Scientist: The target is a head-tail adaptor protein from Herbaspirillum.

Target sequence: MRAGQLNRLISLQRKVEAKNDDGDLSRSWSEVAKPWARKVDLAGRELESAMSISQEISVKFLVRYRTDVEQGMRIVLASESYHVIAALDKRGDRDELQIYCSKGLRDG

Starting minibinder: QDPGGRVYIGLRGDGVLIIMPADLPEDEVVRRRLRGPDGEIVDVRVTRDSVEVRSSRPRRARVHRLDSPDHVIILVDLEDANAPQ

Folding the sequences together gives this model.
């Protein structure tokens, strides 16, 4: 992977839950990192037979390999939120991490 | 724990999500045991050409598959086999 192809600065965030003084859960987002990424939209006409998958997994981000990306995190880019569904090292060489996301309305 | 594996297999809602490279070697077999929040055990076996899902509960499976140049994404919906049809 060439560094110049990573042209979007994203905010990688994890959910933080804490109990307040009343015992209620408080949920917020804590930034883990701001890696450079490449955004890839996964939508296409030839994917009509897999529309349920396309509605759930619509965006991919490519970053330098890292081990701290987990399901349940979110990515923020340009005021848009994306829920992390899965991450994989496609080539198996620990150079690049591919992060599959849904564009979620749960944050908004 | 290691997000860098070549094949992702995990629970998602009432089903199993699988993402694998489109160029996974034809003789590679990936096995995963998943544990649901209610103690359900789901065994998954994936090859380039096949997906097998076995559950400790009676389940019907519906398979959705998306092929792309880079990856194959498979969603296996699991329904209770005793649910009304």
């Amino acid at each position: 992977m060439r560094a110049g192809q990573l042209n979007r600065l994203i905010s990688l965030q994890r959910k933080v839950e804490a109990k307040n003084d009343d015992g209620d859960l408080s949920r917020s987002w804590s930034e883990v990192a701001k890696p450079w990424a490449r955004k890839v939209d996964l939508a296409g006409r030839e994917l009509e037979s897999a529309m349920s998958i396309s509605q759930e997994i619509s965006v991919k981000f490519l970053v330098r390999y890292r081990t701290d990306v987990e399901q349940g995190m979110r990515i923020v880019l340009a005021s848009e939120s994306y829920h992390v569904i899965a991450a994989l090292d496609k080539r198996g060489d620990r150079d690049e991490l591919q992060i599959y996301c849904s564009k979620g309305l749960r944050d908004g | 724990q290691d997000p860098g594996g070549r094949v992702y297999i995990g629970l998602r809602g009432d089903g199993v999500l699988i993402i694998m490279p489109a160029d996974l070697p034809e003789d590679e077999v990936v096995r995963r045991r998943l544990r649901g929040p209610d103690g359900e055990i789901v065994d998954v076996r994936v090859t380039r050409d096949s997906v097998e899902v076995r559950s400790s509960r009676p389940r019907r499976a519906r398979v959705h598959r998306l092929d792309s140049p880079d990856h194959v994404i498979i969603l296996v919906d699991l329904e209770d086999a005793n649910a009304p049809q």

Colleague: All structures and binding outcomes here are computed predictions, not measurements.

Scientist: Binder P3 rests on target T67, and binder L17 on target I57. How do you rate P3A+L17I?

Colleague: Harmful, most likely. The candidate has no reliable predicted pose, so neither change can be singled out.

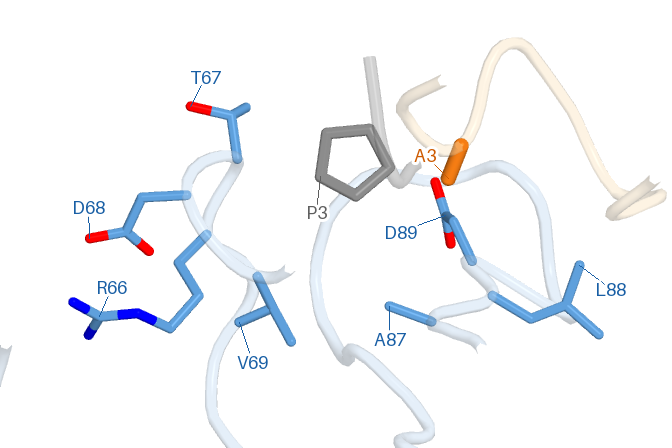
P3A near target T67, with the old side chain gray, the new one orange and target residues blue. The close-ups each come from a single predicted structure, whose polar contacts are dashed; a bond that most other predictions lack is treated as absent in the text.

Scientist: Binder R12 pairs with target E56 and touches I85, while binder D70 pairs with target K60 and K90. Does R12F+D70W improve or worsen binding?

Colleague: It is predicted to worsen it. The pose is uncertain, but aromatic rings cannot replace those salt bridges, which may explain the loss.

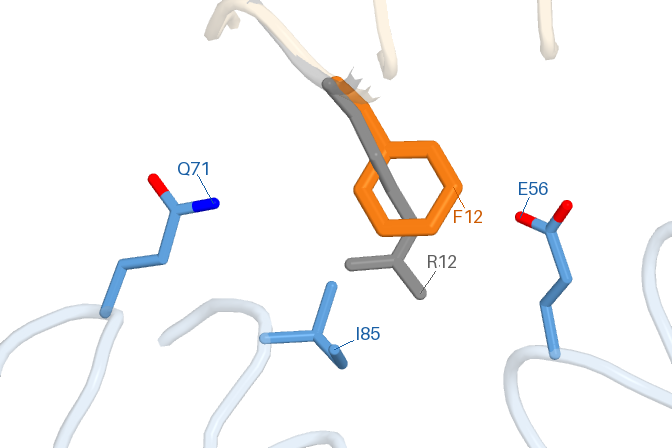
R12F overlaid on the template's pose, near target E56 and I85.

Scientist: Binder R65 grazes target I53, and binder L66 packs against it. How would R65V+L66K alter engagement?

Colleague: It weakens predicted engagement, leaving no dependable pose. Lysine's charge may suit that hydrophobic contact poorly.

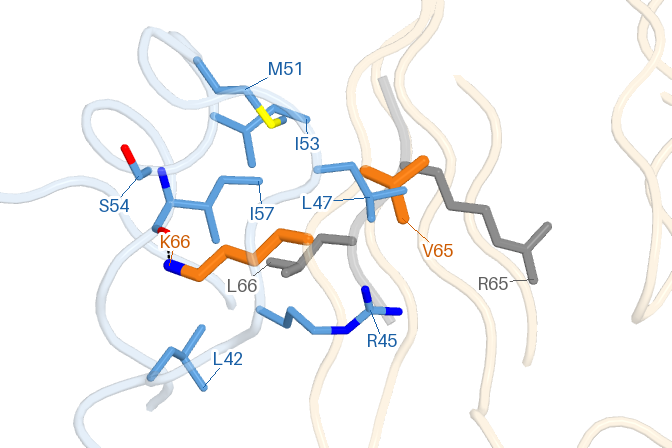
R65V+L66K with target L47, I53 and I57.

Scientist: Binder D67 has no steady partner, and binder L75 brushes target I53 and E56. Will D67Q+L75V bind worse?

Colleague: No, about equally in the model, so the template stays. The pose shifts: target I53 gains binder V75 and R12 but loses binder H64, L66 and I73, perhaps an even exchange.

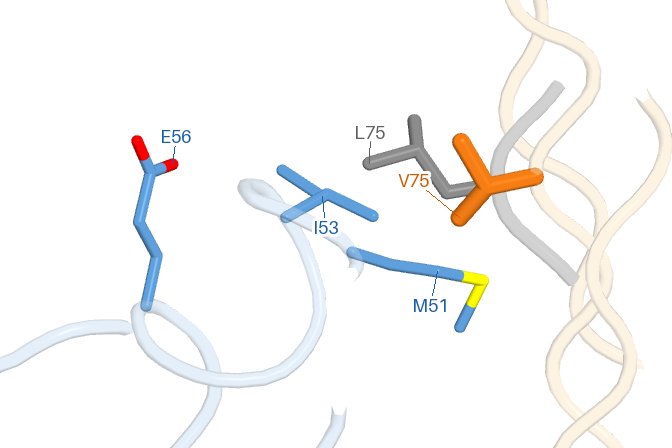
L75V with target I53 and E56.

Scientist: Binder loop residue P3 touches target T67, and Y8, on the binder's first strand, touches target A86. How would you categorise P3F+Y8F?

Colleague: Affinity-enhancing, by prediction, and it becomes the template. F3 nestles against target V69, E70, Q71 and I85 through A87, while F8 covers target A86 and L88. Binder G4 gains a backbone hydrogen bond to target A87. Burying more nonpolar surface probably helps, though the two changes are not separated.

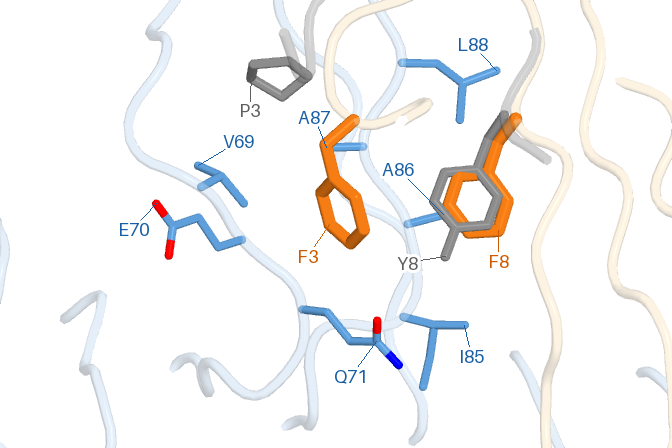
P3F+Y8F with target V69, I85, A86 and L88.

Scientist: Binder R6 hydrogen-bonds to the target's K90 backbone and touches R91, while binder I73 meets target I53 and I57. Does R6Y+I73E reduce the hold?

Colleague: Yes, the predicted hold is greatly reduced, with no trustworthy pose. Losing arginine's bond and putting a charge against two isoleucines could both cost.

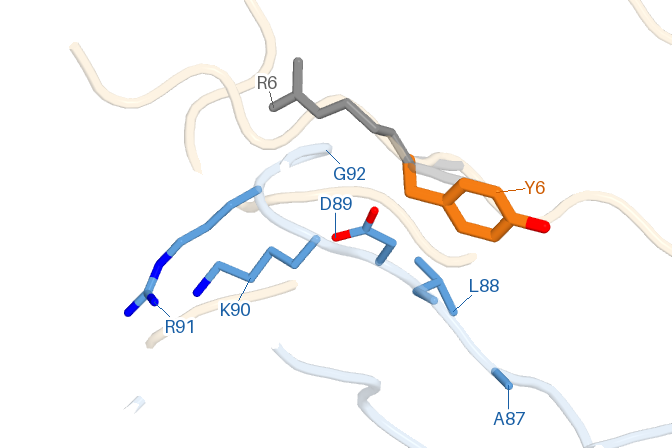
R6Y overlaid on the template's pose, near target K90 and R91.

Scientist: Binder G4 bonds to target A87, backbone to backbone, and binder L17 contacts target I57. Rate G4M+L17S.

Colleague: Very harmful, most likely. No clear pose emerges from the prediction. The loop may need glycine's flexibility, and serine offers I57 little nonpolar surface.

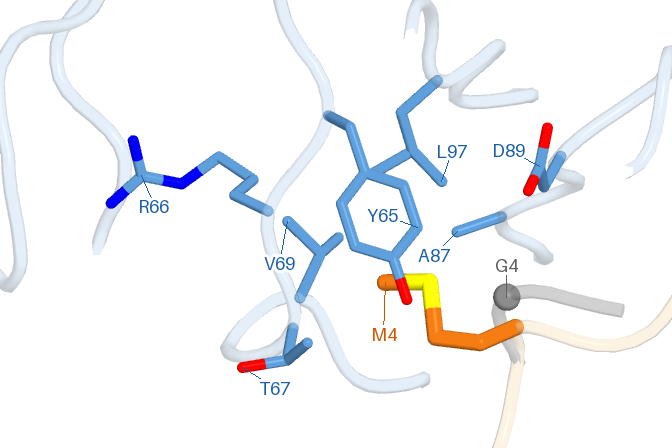
G4M with target T67, A87 and D89.

Scientist: Binder R6 bonds to the target's K90 backbone and rests on R91, while binder L66 lightly touches target L47, A50 and I53. Does R6Y+L66Q improve or worsen binding?

Colleague: It worsens predicted binding sharply, and the pose is uncertain. Another large drop with R6Y suggests that tyrosine is a poor substitute for arginine here, though polar glutamine beside a nonpolar patch may also contribute.

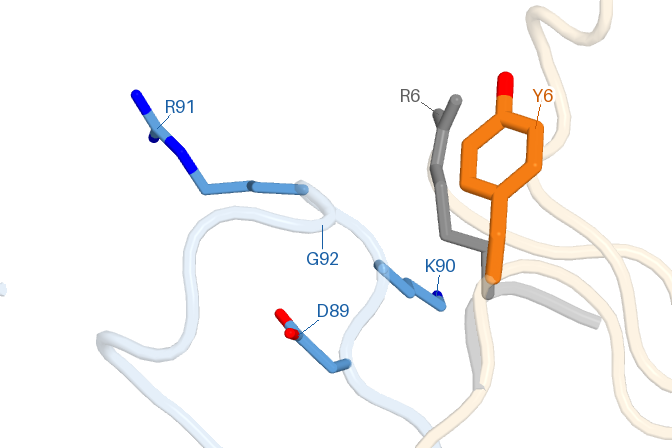
R6Y with target D89, K90, R91 and G92.

Scientist: Binder R6 contacts target K90 and R91, and binder P21 also leans on that lysine. How would R6Y+P21D alter engagement?

Colleague: It greatly weakens modelled engagement. Aspartate might seem suited to a nearby lysine, but without a reliable pose, contacts cannot explain the result. R6Y, shared by three much weaker candidates, is the likeliest cause, though it never appears alone.

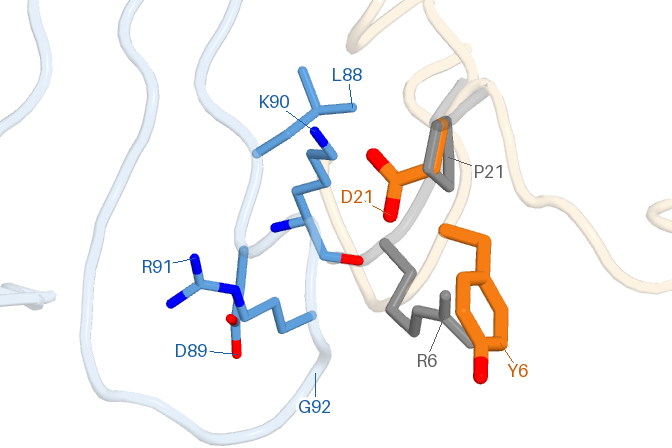
R6Y+P21D overlaid on the template's pose, near target L88, K90 and R91.

Scientist: Binder G15 and D43 make no steady target contact. Will G15R+D43Y bind worse?

Colleague: No, it is predicted to bind better, and becomes the template. R15 forms a salt bridge with target E56, while Y43 finds no steady partner. The added charge pair is a plausible reason, though neither change appears alone.

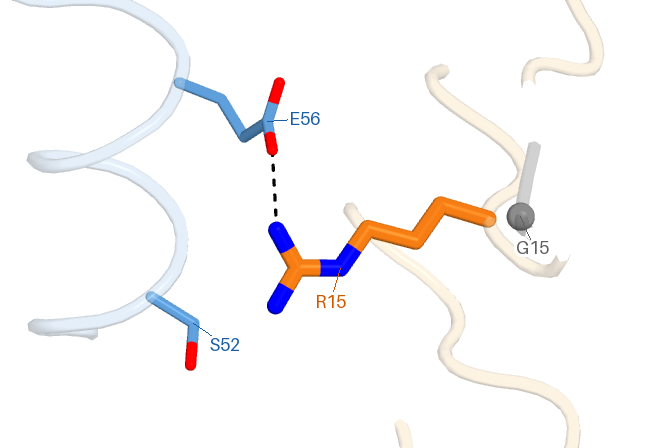
G15R with target S52 and E56.

Scientist: Binder F3 fills the patch around target V69 and A86. Binder H71 touches target L42 and hydrogen-bonds to K90 and Y100. Categorise F3L+H71D.

Colleague: Affinity-reducing, as modelled. D71 pairs with target K60 and keeps the Y100 bond, but L3 has no steady contact. Leucine may be too small to take the ring's place.

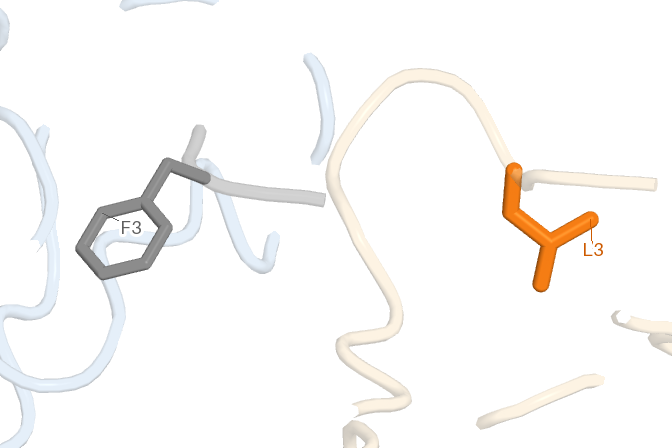
F3L, with the old binder overlaid on the new pose.

Scientist: Binder G10 has no steady contact, and binder H71 meets target L42, K90 and Y100. Does G10A+H71D reduce the hold?

Colleague: No, the predicted hold is about the same, and the template stays. A10 gains no partner, while D71 again engages target K60 and Y100. That points to F3L as the previous candidate's problem.

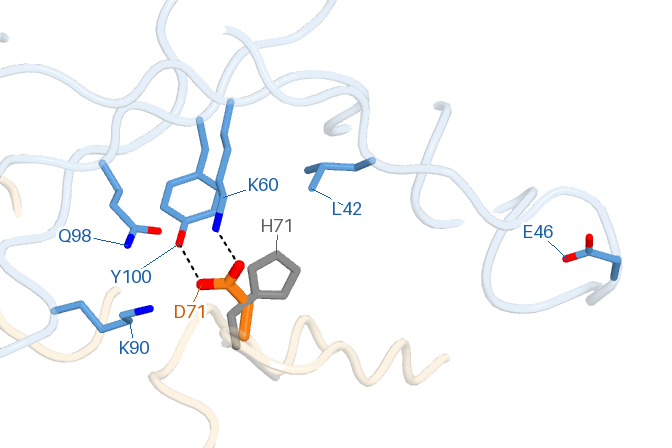
H71D with target K60, K90 and Y100.

Scientist: Binder R15 pairs with target E56, and binder I19 sits against target I57, L88 and Y100. Rate R15E+I19L.

Colleague: Very harmful, most likely, with no settled pose in the model. Glutamate could repel E56, and leucine's different branching may fit the hydrophobic cluster poorly.

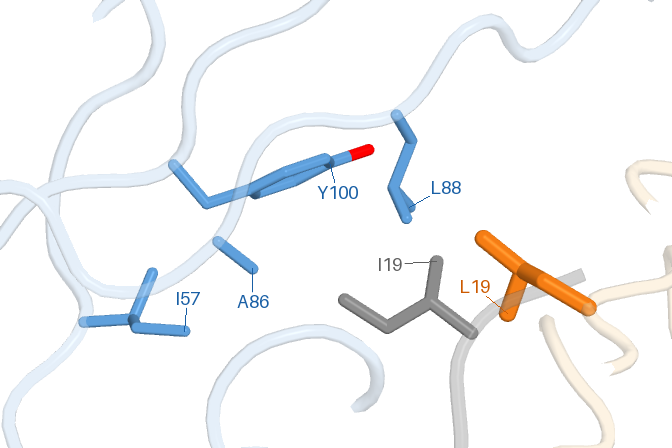
I19L with target I57, L88 and Y100.

Scientist: In this template, binder R12 lies near the like-charged target R106, and binder L66 touches target E46 and I53. Does R12Q+L66S improve or worsen binding?

Colleague: It worsens predicted binding. Q12 has no steady partner, S66 only skims target R45 and I53, and binder H64 loses target S52. Lost packing may outweigh any relief from repulsion.

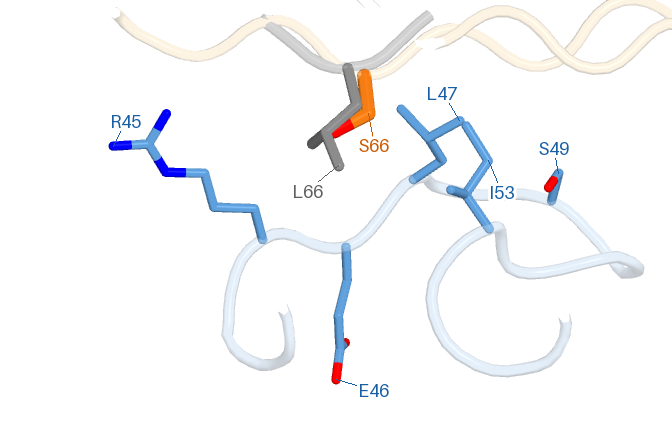
L66S with target R45, E46 and I53.

Scientist: Binder G4 bonds to the target's A87 backbone. Binder D70 pairs with target K60, and its backbone bonds to K90. How would G4L+D70E alter engagement?

Colleague: It weakens modelled engagement. L4 reaches target T67 and L97, and E70 keeps target K60 while bonding to Q98. However, binder L17 and I19 both lose target I57, which may matter more.

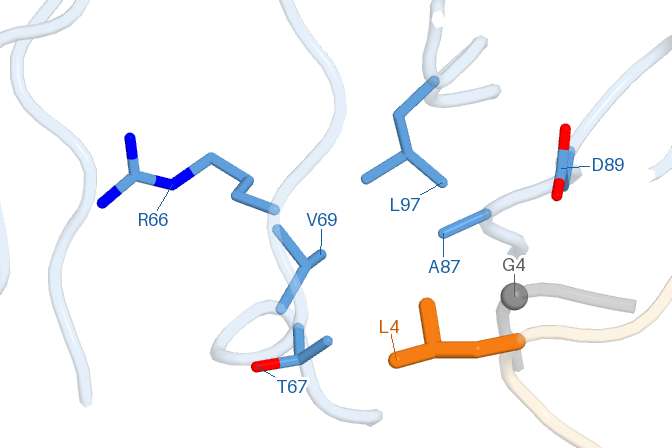
G4L with target T67, A87 and L97.

Scientist: Binder L66 contacts target E46 and I53, and binder S68 just brushes that glutamate. Will L66A+S68G bind worse?

Colleague: Yes, far worse by prediction. A66 touches target S49 and I53, G68 has no steady contact, and binder F3, I19 and H64 each lose some packing. A smaller side chain and a flexible glycine may loosen this strand's fit.

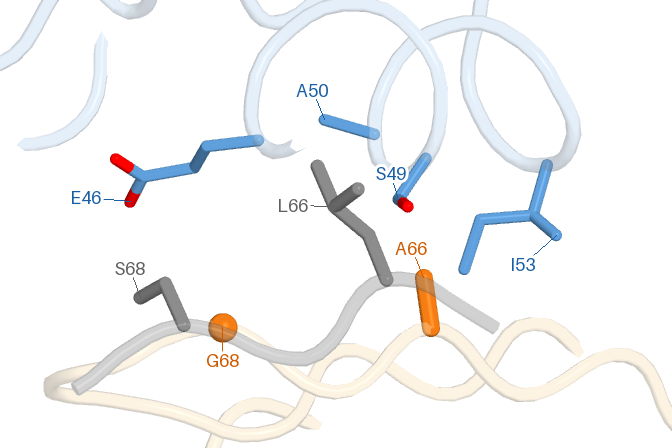
L66A+S68G with target E46, S49 and I53.

Scientist: Binder D70 engages target K60 and K90, and binder I73 lies against target I53 and I57. Categorise D70G+I73T.

Colleague: Strongly affinity-reducing in the model, with the pose unresolved. Removing a negative charge near the lysines and shrinking a hydrophobic contact could both contribute.

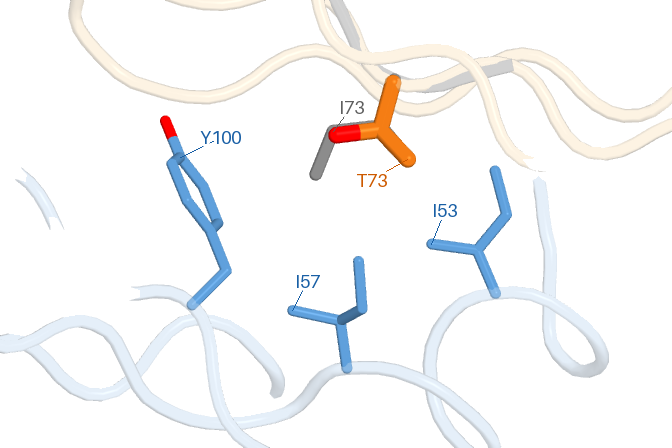
I73T overlaid on the template's pose, near target I53, I57 and Y100.

Scientist: Binder S68 grazes target E46, and binder H71 contacts target L42, K90 and Y100. Does S68L+H71D reduce the hold?

Colleague: No, the predicted hold becomes firmer, making this the template. L68 covers target L42. D71 bridges to target K60 and K90 and keeps Y100, although binder D70 loses its salt bridge. Since H71D looks neutral alongside G10A, leucine may help by taking over the contact histidine gives up.

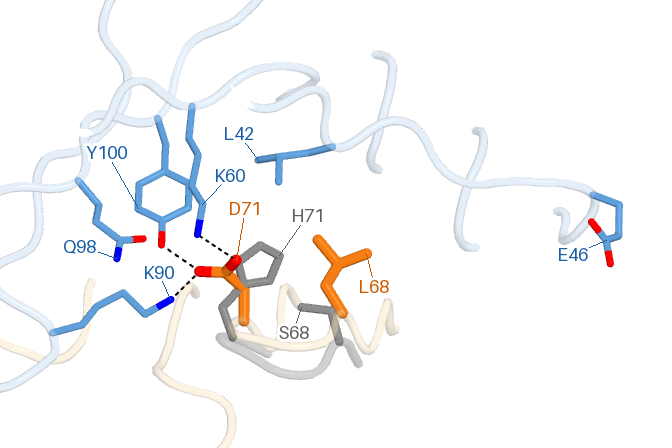
S68L+H71D with target L42, K60, K90 and Y100.

Scientist: Binder F3 spans target V69 through Q71 and V84 through A87, and the binder's D70 backbone bonds to target K90. Rate F3R+D70W.

Colleague: Very harmful, by prediction. R3 finds no steady partner, W70 only grazes target K90, and binder G4 loses its bond to target A87. As with leucine, removing the ring seems to release an anchor, though D70W may contribute.

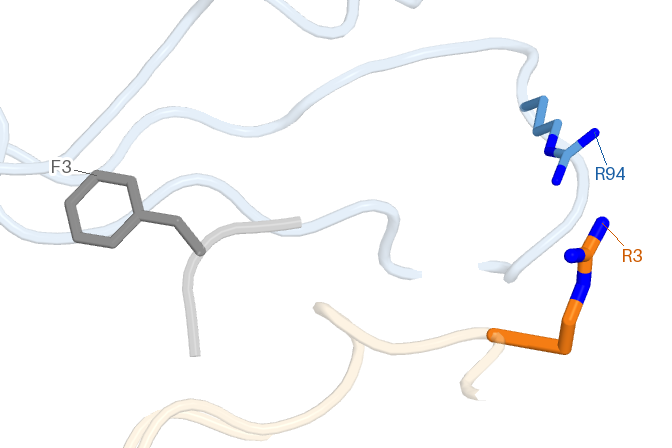
F3R near target R94, with the old binder overlaid on the new pose.

Scientist: Which candidate ranks best overall?

Colleague: The one carrying P3F+Y8F+G15R+D43Y+S68L+H71D. It is predicted to bind far better than the start, with a confidently modelled interface.

Its sequence: QDFGGRVFIGLRGDRVLIIMPADLPEDEVVRRRLRGPDGEIVYVRVTRDSVEVRSSRPRRARVHRLDLPDDVIILVDLEDANAPQ

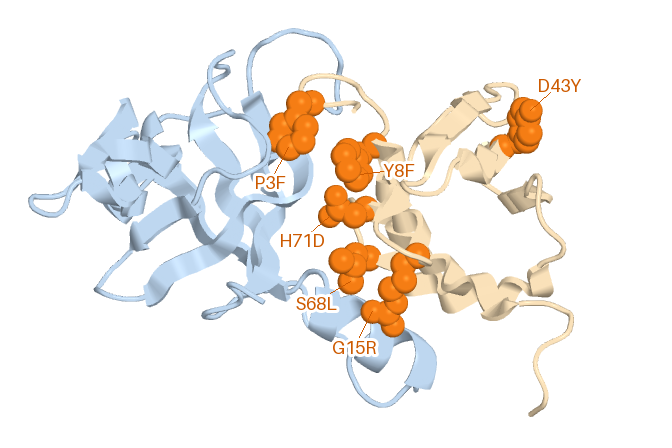
The final complex, with the target pale blue, the binder pale orange and side chains that differ from the start as orange spheres.

Scientist: What does this target want from a binder?

Colleague: The predictions favor phenylalanine at binder position 3, followed by glycines whose backbones bond to target A87 and D89. They favor hydrophobic side chains at binder positions 8, 17, 19, 66, 68 and 73, covering target L42, I53, I57, L88 and Y100. Complementary charges surround that packing: binder R12 and R15 face target E56, and binder D71 faces target K60 and K90, with binder R6 and D70 also bonding to that last lysine.

Because changes come in pairs, individual roles remain inferences. Still, the predictions argue against removing the ring at binder position 3, enlarging G4, putting tyrosine at 6, reversing the charge at 15, replacing D70, or making 17, 66 and 73 smaller or more polar.